Fitting a nanobody to an ArsR family regulator

The surface this nanobody covers on its target, an ArsR family transcriptional regulator from Exiguobacterium, combines a helical face with neighboring strands and a loop. Lysine and arginine side chains sit there among polar and hydrophobic ones.

Target: MEERLASLFQALADPNRLRMIELLRKQEWTVVMMANQLGISQPQASKHLRILYDAGLVTVTIDANRRRYALKSQALEPLDAWRTYMARETERLDRLETFLAESQREENGS

Starting nanobody: QVQLQESGGGLVQAGGSLRLSCAASGRIFSIFEMGWYRQAPGKERELVATILDDGFTIYADSVRGRFTIARDNAKNTVYLQMNSLNPEDTAVYYCNALIQVRGVKKYYDYWGQGTQVTVSS

Co-folded model of the target and the binder:
Amino acid sequence: MEERLASLFQALADPNRLRMIELLRKQEWTVVMMANQLGISQPQASKHLRILYDAGLVTVTIDANRRRYALKSQALEPLDAWRTYMARETERLDRLETFLAESQREENGS
Amino acid sequence: QVQLQESGGGLVQAGGSLRLSCAASGRIFSIFEMGWYRQAPGKERELVATILDDGFTIYADSVRGRFTIARDNAKNTVYLQMNSLNPEDTAVYYCNALIQVRGVKKYYDYWGQGTQVTVSS
């Protein structure tokens, strides 16, 4: 879990790769389209997409001899799970605070 | 203008090995990326392995540890060493390269015609 999450964050720790993920949520993209949209060279775009592929975030398919990249199904699930976990920890601490306050009231009032 | 020519395919028994080669020729200024894709009957063409001009390599999970991609930049040639072959590796293997043609600023994808690899049980 932690190793996969760390690897995922490493792959996303680049402004271009974050932007690519945003674009890939909406549609499939070629290297040319990504390069044009991000204002970077095709080699740079290709290398970023390969890094995302190696991290398990994107898939590549071939349509009419064009390589098309798409966001892999469930690619961001580890991030969502981690975000949800962090939110529940905050809520758990809030419930503990309430429980402690109630315990003090019972101790004093009872 | 640019041609990719595969060689090395054939019939091999499970557990065996094959080495594919692909040479790029023509009016080439630069080759950024070379790689191999494969297509089994009734399936979509899928990535097998790629290698960039600086040696950065990527493998599909299904071939990691069994296949090795290598590149000779002086000869504009990419190789795929395939070890521990199994029947699921049976497919047409296509060479692909991202090439900048002399006099052109853009890179384009080029594809070979494919070479058949058949792995018998």
């Amino acid at each position: 879990m932690e190793e996969r999450l760390a690897s995922l964050f490493q792959a996303l720790a680049d402004p271009n790769r974050l932007r690519m993920i945003e674009l890939l949520r909406k549609q499939e993209w070629t290297v040319v389209m990504m390069a044009n949209q991000l204002g970077i060279s095709q080699p740079q775009a290709s290398k970023h997409l390969r890094i995302l592929y190696d991290a398990g975030l994107v898939t590549v398919t071939i349509d009419a001899n064009r390589r098309r990249y798409a966001l892999k199904s469930q690619a961001l699930e580890p991030l969502d799970a981690w975000r949800t976990y962090m939110a529940r920890e905050t809520e758990r601490l809030d419930r503990l605070e309430t429980f402690l306050a109630e315990s003090q009231r019972e101790e004093n009032g009872s | 203008q640019v041609q990719l020519q595969e060689s090395g395919g054939g019939l091999v028994q499970a557990g065996g090995s094959l080495r594919l080669s692909c040479a790029a020729s023509g009016r080439i200024f630069s080759i950024f990326e070379m790689g191999w894709y494969r297509q089994a009957p009734g399936k979509e063409r899928e990535l097998v392995a790629t290698i960039l001009d600086d040696g950065f390599t990527i493998y599909a999970d299904s071939v990691r540890g069994r296949f090795t991609i290598a590149r000779d930049n002086a000869k504009n040639t990419v190789y795929l060493q395939m070890n521990s072959l199994n029947p699921e590796d049976t497919a047409v293997y296509y060479c692909n390269a991202l090439i900048q043609v002399r006099g052109v600023k853009k890179y384009y994808d080029y594809w070979g015609q494919g070479t058949q690899v058949t792995v018998s049980s």

The helical part includes the target's Q42, P43, S46, K47, R50, Y53 and D54. Its strands contribute V60, I62 and R67, and the loop adds N65. Numbering is sequential along each chain and follows no antibody scheme.

All structures and outcomes here are model predictions, untested by experiment. Each round makes substitutions in the template, the best design up to that point. Substituted residues belong to the binder, and the residues they touch belong to the target.

1. L52D+Y107F. In CDR2, L52 rests against K47; in CDR3, Y107 packs on Q42 and P43, its backbone hydrogen-bonding to Q42. The pair is predicted to strengthen binding and becomes the template. D52 forms a salt bridge with R50, which also gains hydrogen bonds from the binder's T50 and F56 backbone while losing one from Y37. F107 keeps the tyrosine's contacts, so the new charge pairing is the likelier cause.

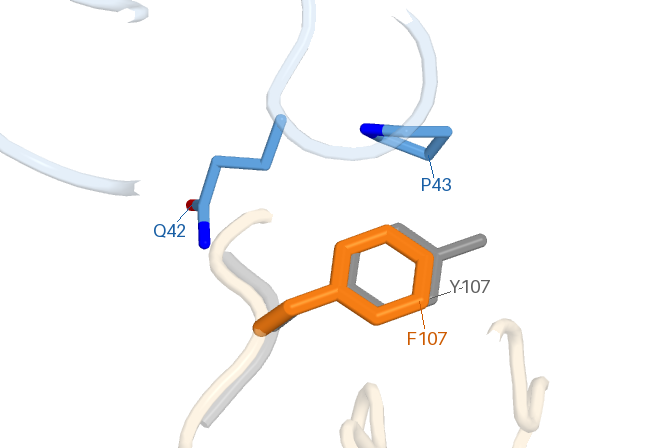
Y107F beside the target's Q42 and P43, with the old side chain gray, the new one orange and target residues blue. Each close-up shows one of several predicted models, with close polar atoms joined by dashes; the text counts only contacts that most of the models share.

2. N96W+F107Y. N96, in CDR3, only grazes R67, while F107 lies against Q42 and P43. This variant ranks lower. W96 packs on R67, and the binder's D109 trades its packing on that arginine for a hydrogen bond to its backbone. Y107 makes the same contacts as before, leaving no clear explanation for the drop.

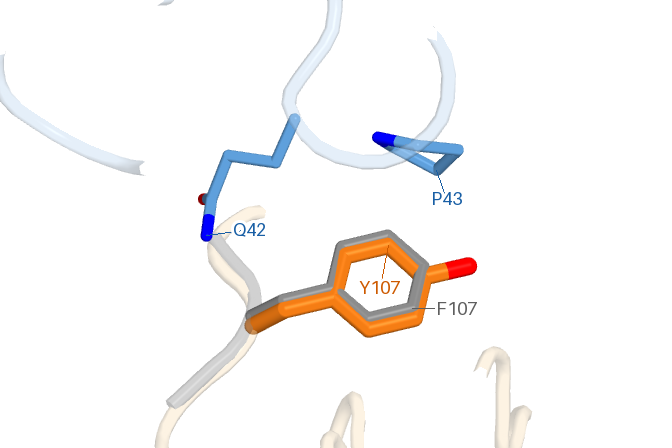
F107Y with the target's Q42 and P43.

3. D54S+N96S. The binder's D54, in CDR2, has a salt bridge with K47, and N96 sits at the fringe of R67. Predicted affinity is far lower, and the model finds no reliable binding position. Serine cannot supply the negative charge that complements the lysine, a plausible cost, though the change at 96 may contribute.

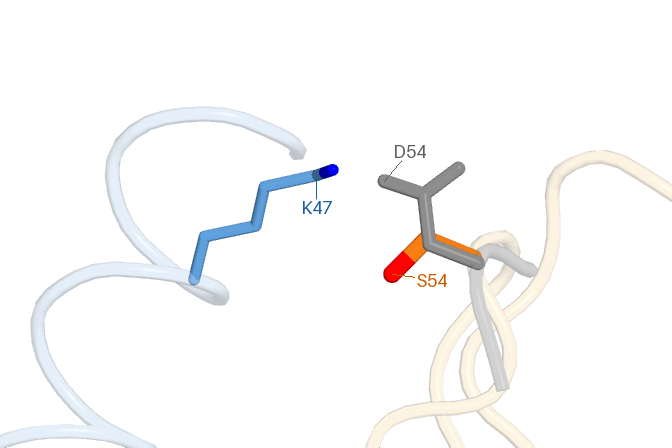
D54S overlaid on the template's pose, near the target's K47.

4. T50Q+N96K. The binder's T50, in CDR2, hydrogen-bonds to the target's R50, while N96 just brushes R67. The result is predicted to bind much worse, with no dependable placement. Glutamine may be too long for the threonine's spot, and lysine would bring a positive charge close to an arginine.

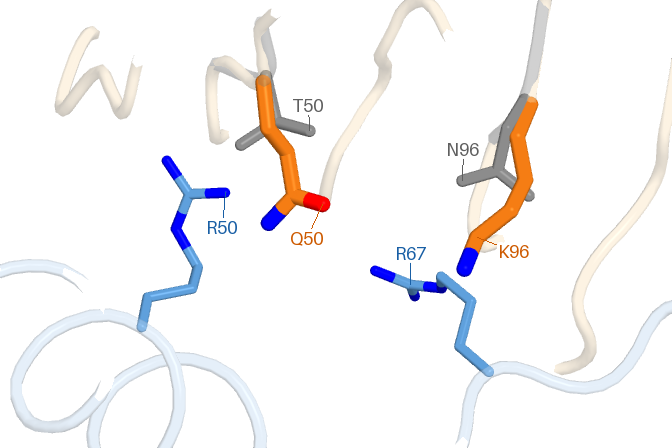
T50Q and N96K overlaid on the template's pose, with the target's R50 and R67.

5. F56S+F107S. F56, in CDR2, lies against the target's R50 and D54 and hydrogen-bonds to R50 through its backbone; F107 covers Q42 and P43. These substitutions are expected to hurt badly, and the complex becomes uncertain. Serine could still make the backbone bonds, so the missing ring surfaces are the probable loss.

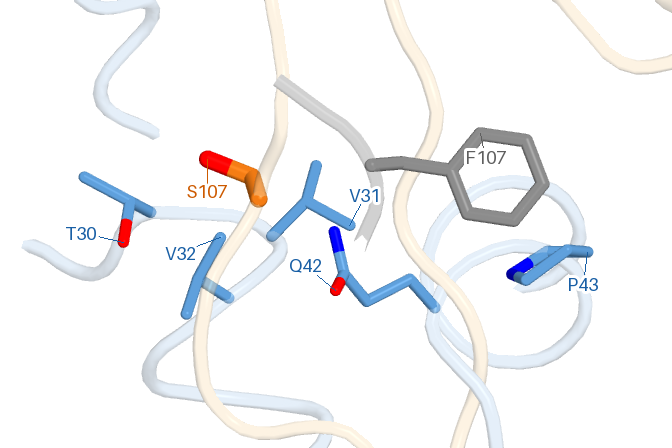
F107S overlaid on the template's pose, near the target's V31, V32, Q42 and P43.

6. F32L+V104S. F32, in CDR1, touches P43, S46 and K47, whereas V104 in CDR3 has no lasting contact. The design ranks higher, and both substitutions carry forward. L32 keeps P43 and S46 but leaves K47, S104 stays off the target, and the binder's D109 gains a hydrogen bond to the R67 backbone. A smaller residue at 32 may let the interface settle more comfortably.

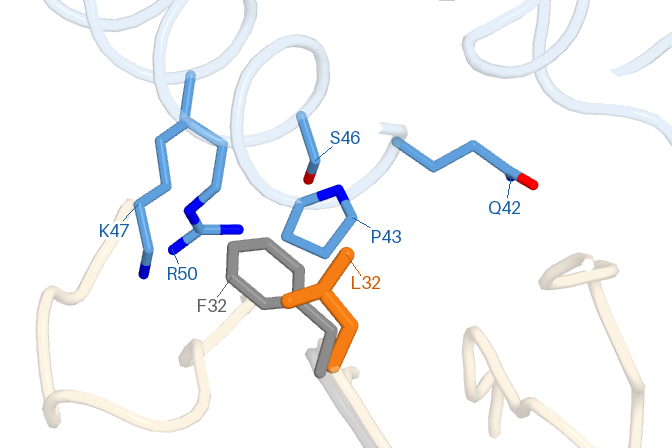
F32L among the target's P43, S46 and K47.

7. D52E+K106A. D52 now forms salt bridges with both K47 and R50, while K106 in CDR3 scarcely reaches Q42. Predicted affinity is lower. E52 keeps R50 and hydrogen-bonds to S46, but K47 loses its bridges to both this position and the binder's D53. A106 remains marginal. Glutamate's extra carbon seems to put the charge in a less useful place.

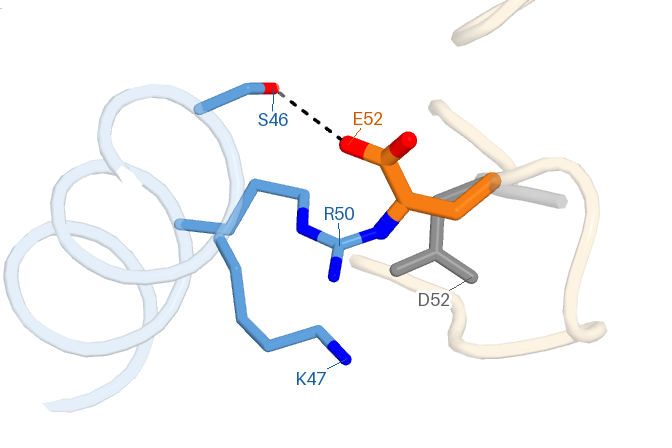
D52E with the target's S46, K47 and R50.

8. I58L+D109H. I58, in CDR2, packs on R50 and Y53; D109, in CDR3, holds R67 through packing, a salt bridge and a hydrogen bond to its backbone. The variant ranks far lower and cannot be placed with confidence. Mostly neutral histidine would give up the charge pairing, and leucine's different branching may also fit poorly.

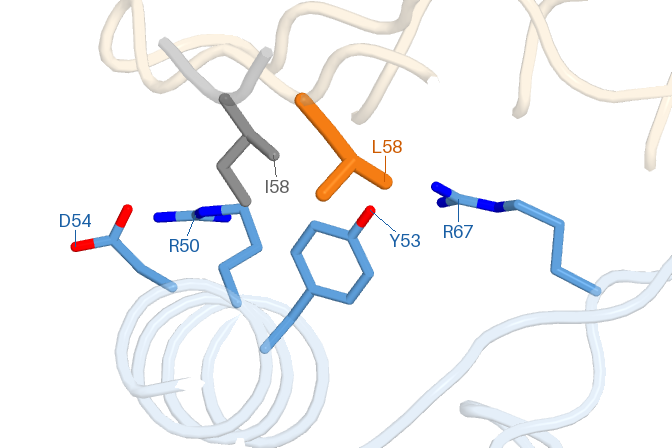
I58L beside the target's R50, Y53 and D54.

9. E33Q+D54N. E33, in CDR1, pairs with both R50 and R67, and the binder's D54 pairs with K47. Together the substitutions are predicted to weaken binding sharply, and no convincing complex emerges. Amides keep nearly the shapes of the acids they replace, which points to charge as what matters at one or both positions.

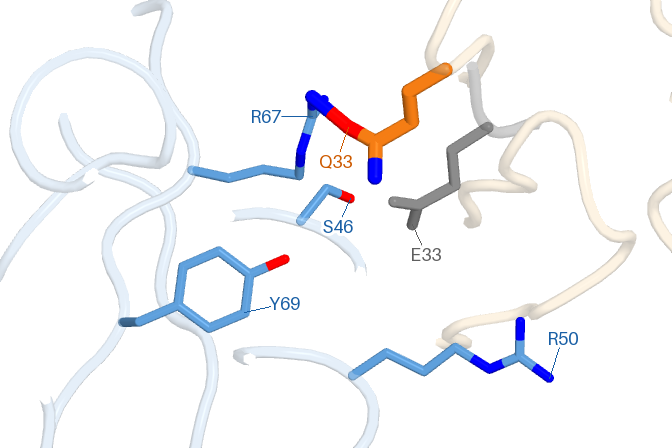
E33Q with the target's S46, R50, R67 and Y69.

10. T50R+D54G. The binder's T50 hydrogen-bonds to the target's R50, and the binder's D54 bridges to K47. This design is predicted to bind far worse, its position unresolved. Adding an arginine and removing an acid probably both work against such a positive patch, and glycine may loosen the loop.

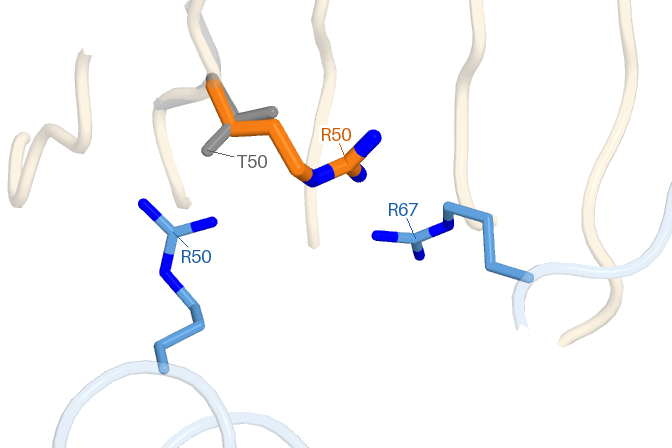
T50R overlaid on the template's pose, facing the target's R50 and R67.

11. I58V+K106E. I58 rests on R50 and Y53, while K106 lies at the edge of Q42. The combination is expected to hurt. V58 keeps the same partners, and E106 only skims V32 and Q42. Elsewhere, the binder's Y37 picks up V60, but its L32 leaves S46 and its D53 loses the bridge to K47. That lost bridge may matter, though neither substitution obviously explains it.

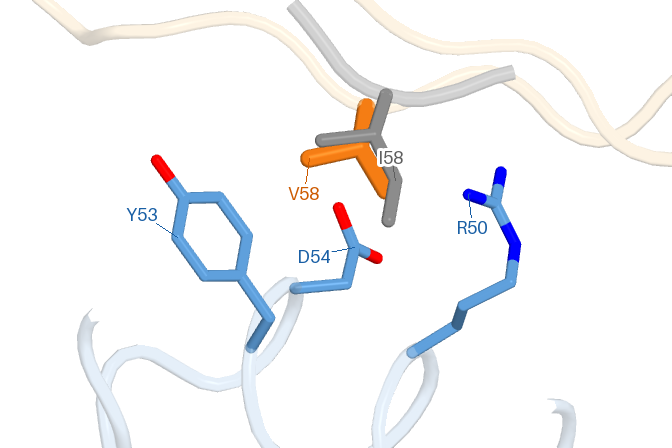
I58V against the target's R50, Y53 and D54.

12. E33S+D53W. E33 bridges to R50 and R67, and the binder's D53, in CDR2, bridges to K47. The variant ranks much lower, with no trustworthy arrangement of the two proteins. Neither serine nor tryptophan can form a salt bridge, so the basic patch presumably goes short of partners.

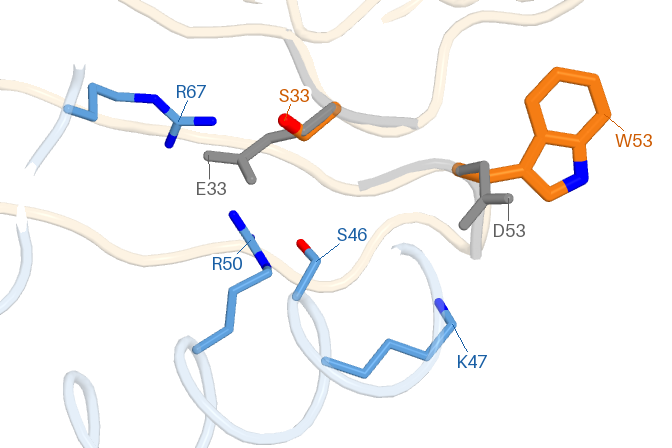
E33S and D53W overlaid on the template's pose, with the target's K47, R50 and R67.

13. D52F+D53K. Both aspartates pair with K47, and D52 also pairs with R50. Predicted affinity is much lower. F52 packs on S46, K47 and R50, while K53 finds no stable partner. The binder's Y37 shifts its hydrogen bond from R67 to R50, and its T50 and F56 gain some packing. Added surface contact apparently cannot make up for the lost salt bridges and a lysine placed near K47.

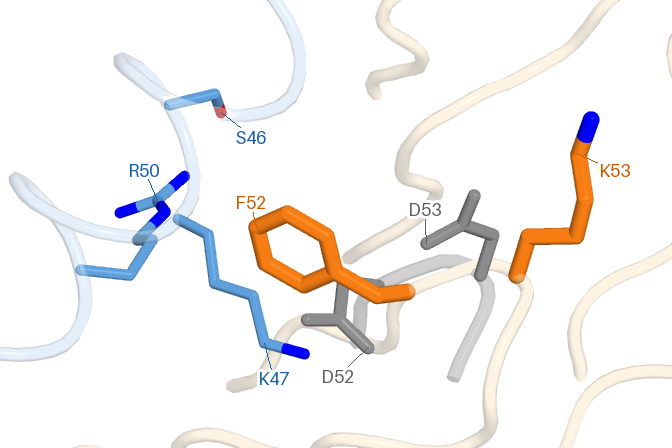
D52F and D53K beside the target's S46, K47 and R50.

14. L32F+D52E. L32 sits on P43 and S46, and D52 spans K47 and R50. The pair is predicted to weaken binding greatly, leaving the binding position in doubt. Phenylalanine was present in earlier templates, and glutamate still allowed a defined complex in round 7. Enlarging both side chains together may crowd the area around S46 and K47.

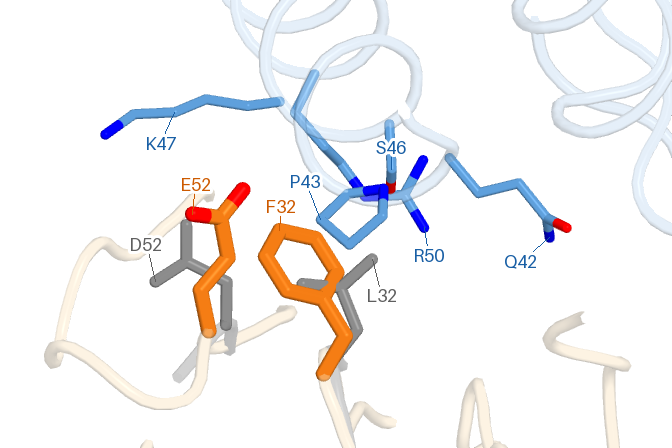
L32F and D52E with the target's P43, S46, K47 and R50.

15. L32Y+D54N. L32 contacts P43 and S46, while the binder's D54 pairs with K47. This design ranks far lower, and the model cannot settle on a complex. Tyrosine adds bulk and asparagine removes charge. Every variant lacking the acid at 54 has fallen steeply, making it a suspect, but each also carries another substitution.

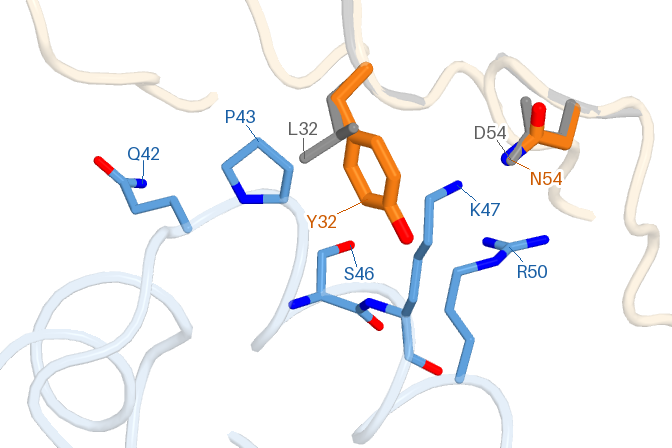
L32Y and D54N overlaid on the template's pose, near the target's P43, S46 and K47.

16. F29S+K106D. F29, in CDR1, makes no consistent contact, and K106 hardly meets Q42. The variant is predicted to bind better and takes over as the template. S29 stays clear of the target, but D106 packs on V32 and Q42 and hydrogen-bonds to Q42. The binder's I58 gains the target's D54, while L32 slips off S46. Aspartate may have the right reach for Q42, which alanine and glutamate only grazed.

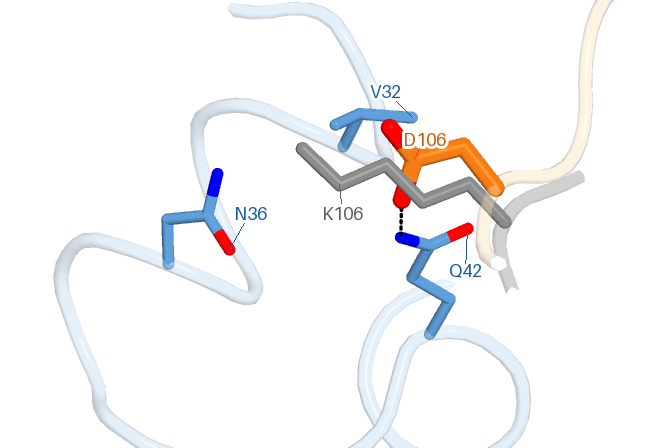
K106D with the target's V32, N36 and Q42.

17. F56I+D109Y. F56 packs on the target's R50 and D54, and D109 grips R67. The substitutions are expected to hurt severely. I56 keeps only the backbone hydrogen bond to R50. Y109 lies against V31 and R67 without the aspartate's salt bridge or hydrogen bond, and the binder's D106 stops packing on Q42. Losing the ring at 56, the charge at 109, or both could account for it.

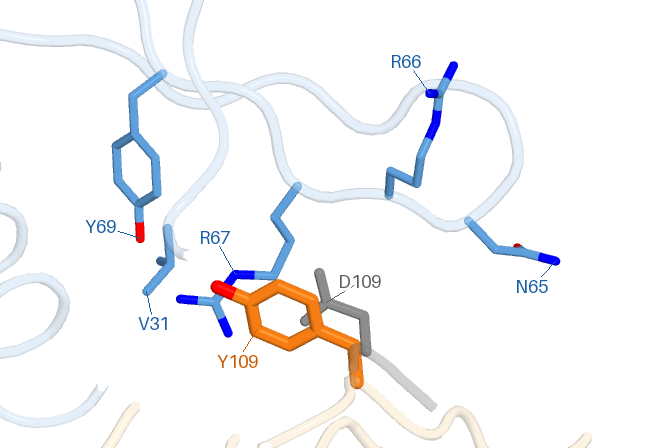
D109Y near the target's V31, N65 and R67.

18. T50I+I58W. The binder's T50 hydrogen-bonds to the target's R50, and I58 lies across the target's R50, Y53 and D54. Predicted affinity is far lower. I50 barely reaches R50 and R67, while W58 hydrogen-bonds to the target's D54 but leaves R50. That arginine also loses packing from the binder's E33 and the backbone bond from F56, so the network around it seems to unravel.

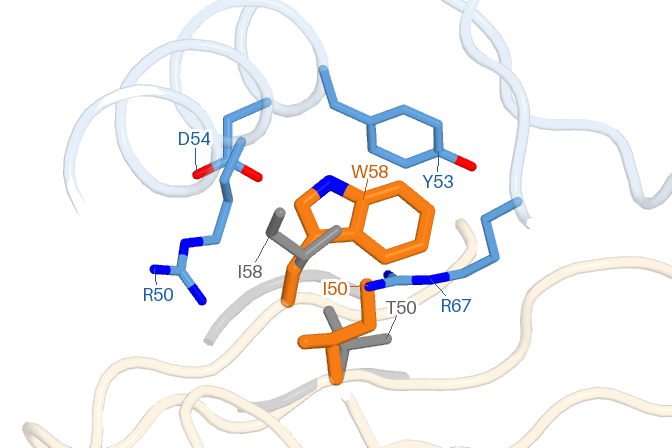
I58W and T50I among the target's R50, Y53, D54 and R67.

19. D52L+F107Y. D52 bridges to K47 and R50, and F107 rests on Q42 and P43. Restoring the starting residues is predicted to weaken binding substantially. L52 merely packs on K47, and Y107 keeps the same contacts. The binder's R64 gains a salt bridge to the target's D54, but its T50, D53 and Y37 lose polar links to R50, K47 and R67, respectively. D52 probably helps organize its neighbors as well as supplying charge.

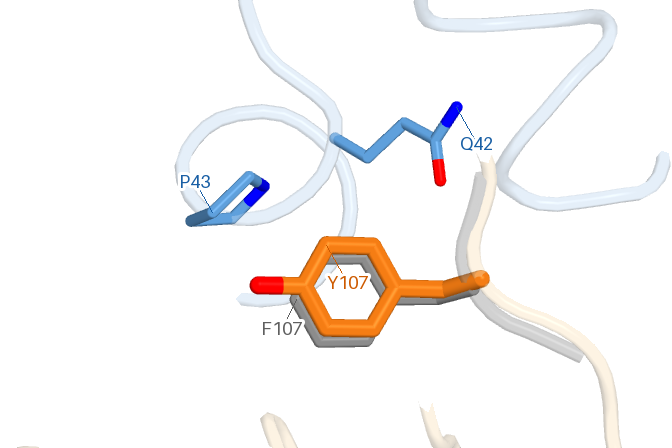
F107Y next to the target's Q42 and P43.

The best design overall comes from round 16 and carries F29S+F32L+L52D+V104S+K106D+Y107F. It ranks far higher than the starting nanobody, and its predicted interface is a confident one.

Final nanobody: QVQLQESGGGLVQAGGSLRLSCAASGRISSILEMGWYRQAPGKERELVATIDDDGFTIYADSVRGRFTIARDNAKNTVYLQMNSLNPEDTAVYYCNALIQVRGSKDFYDYWGQGTQVTVSS

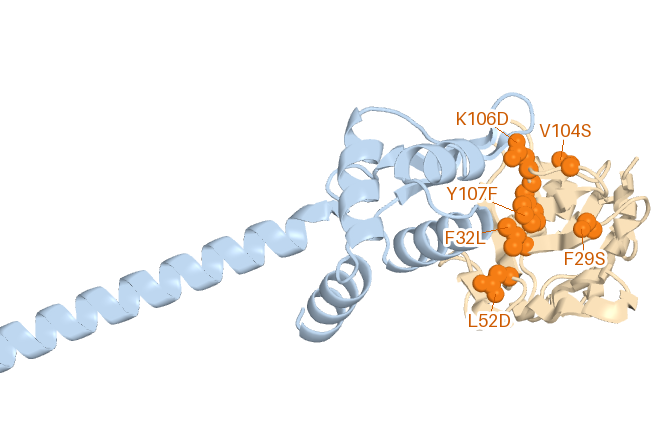
The final complex, with the target pale blue, the binder pale orange and side chains that differ from the start as orange spheres.

What does this target want? Substitutions always came in pairs, so single-position preferences are inferences, but the predictions most clearly favor acids facing the target's K47, R50 and R67. On the binder, that means aspartates at 52, 53 and 54 for K47, with D52 also reaching R50, E33 between the two arginines, and D109 on R67. The small polar T50 and N96 add hydrogen bonds to those arginines.

Around this charged center, the predictions favor well-fitted packing: the binder's F56 and I58 over the target's R50 and D54, leucine at 32 against P43, and a ring at 107 over Q42 and P43, with a short acid at 106 bonding to Q42. The binder's framework residues Y37, R45, L47 and W111, never varied here, cover the target's Y53, I62, N65 and R67.

The predictions argue against neutralizing the acids, placing lysine or arginine opposite the basic patch, lengthening D52, or enlarging the binder's positions 32, 50 and 58. Extra packing is not expected to repay a lost salt bridge on this surface.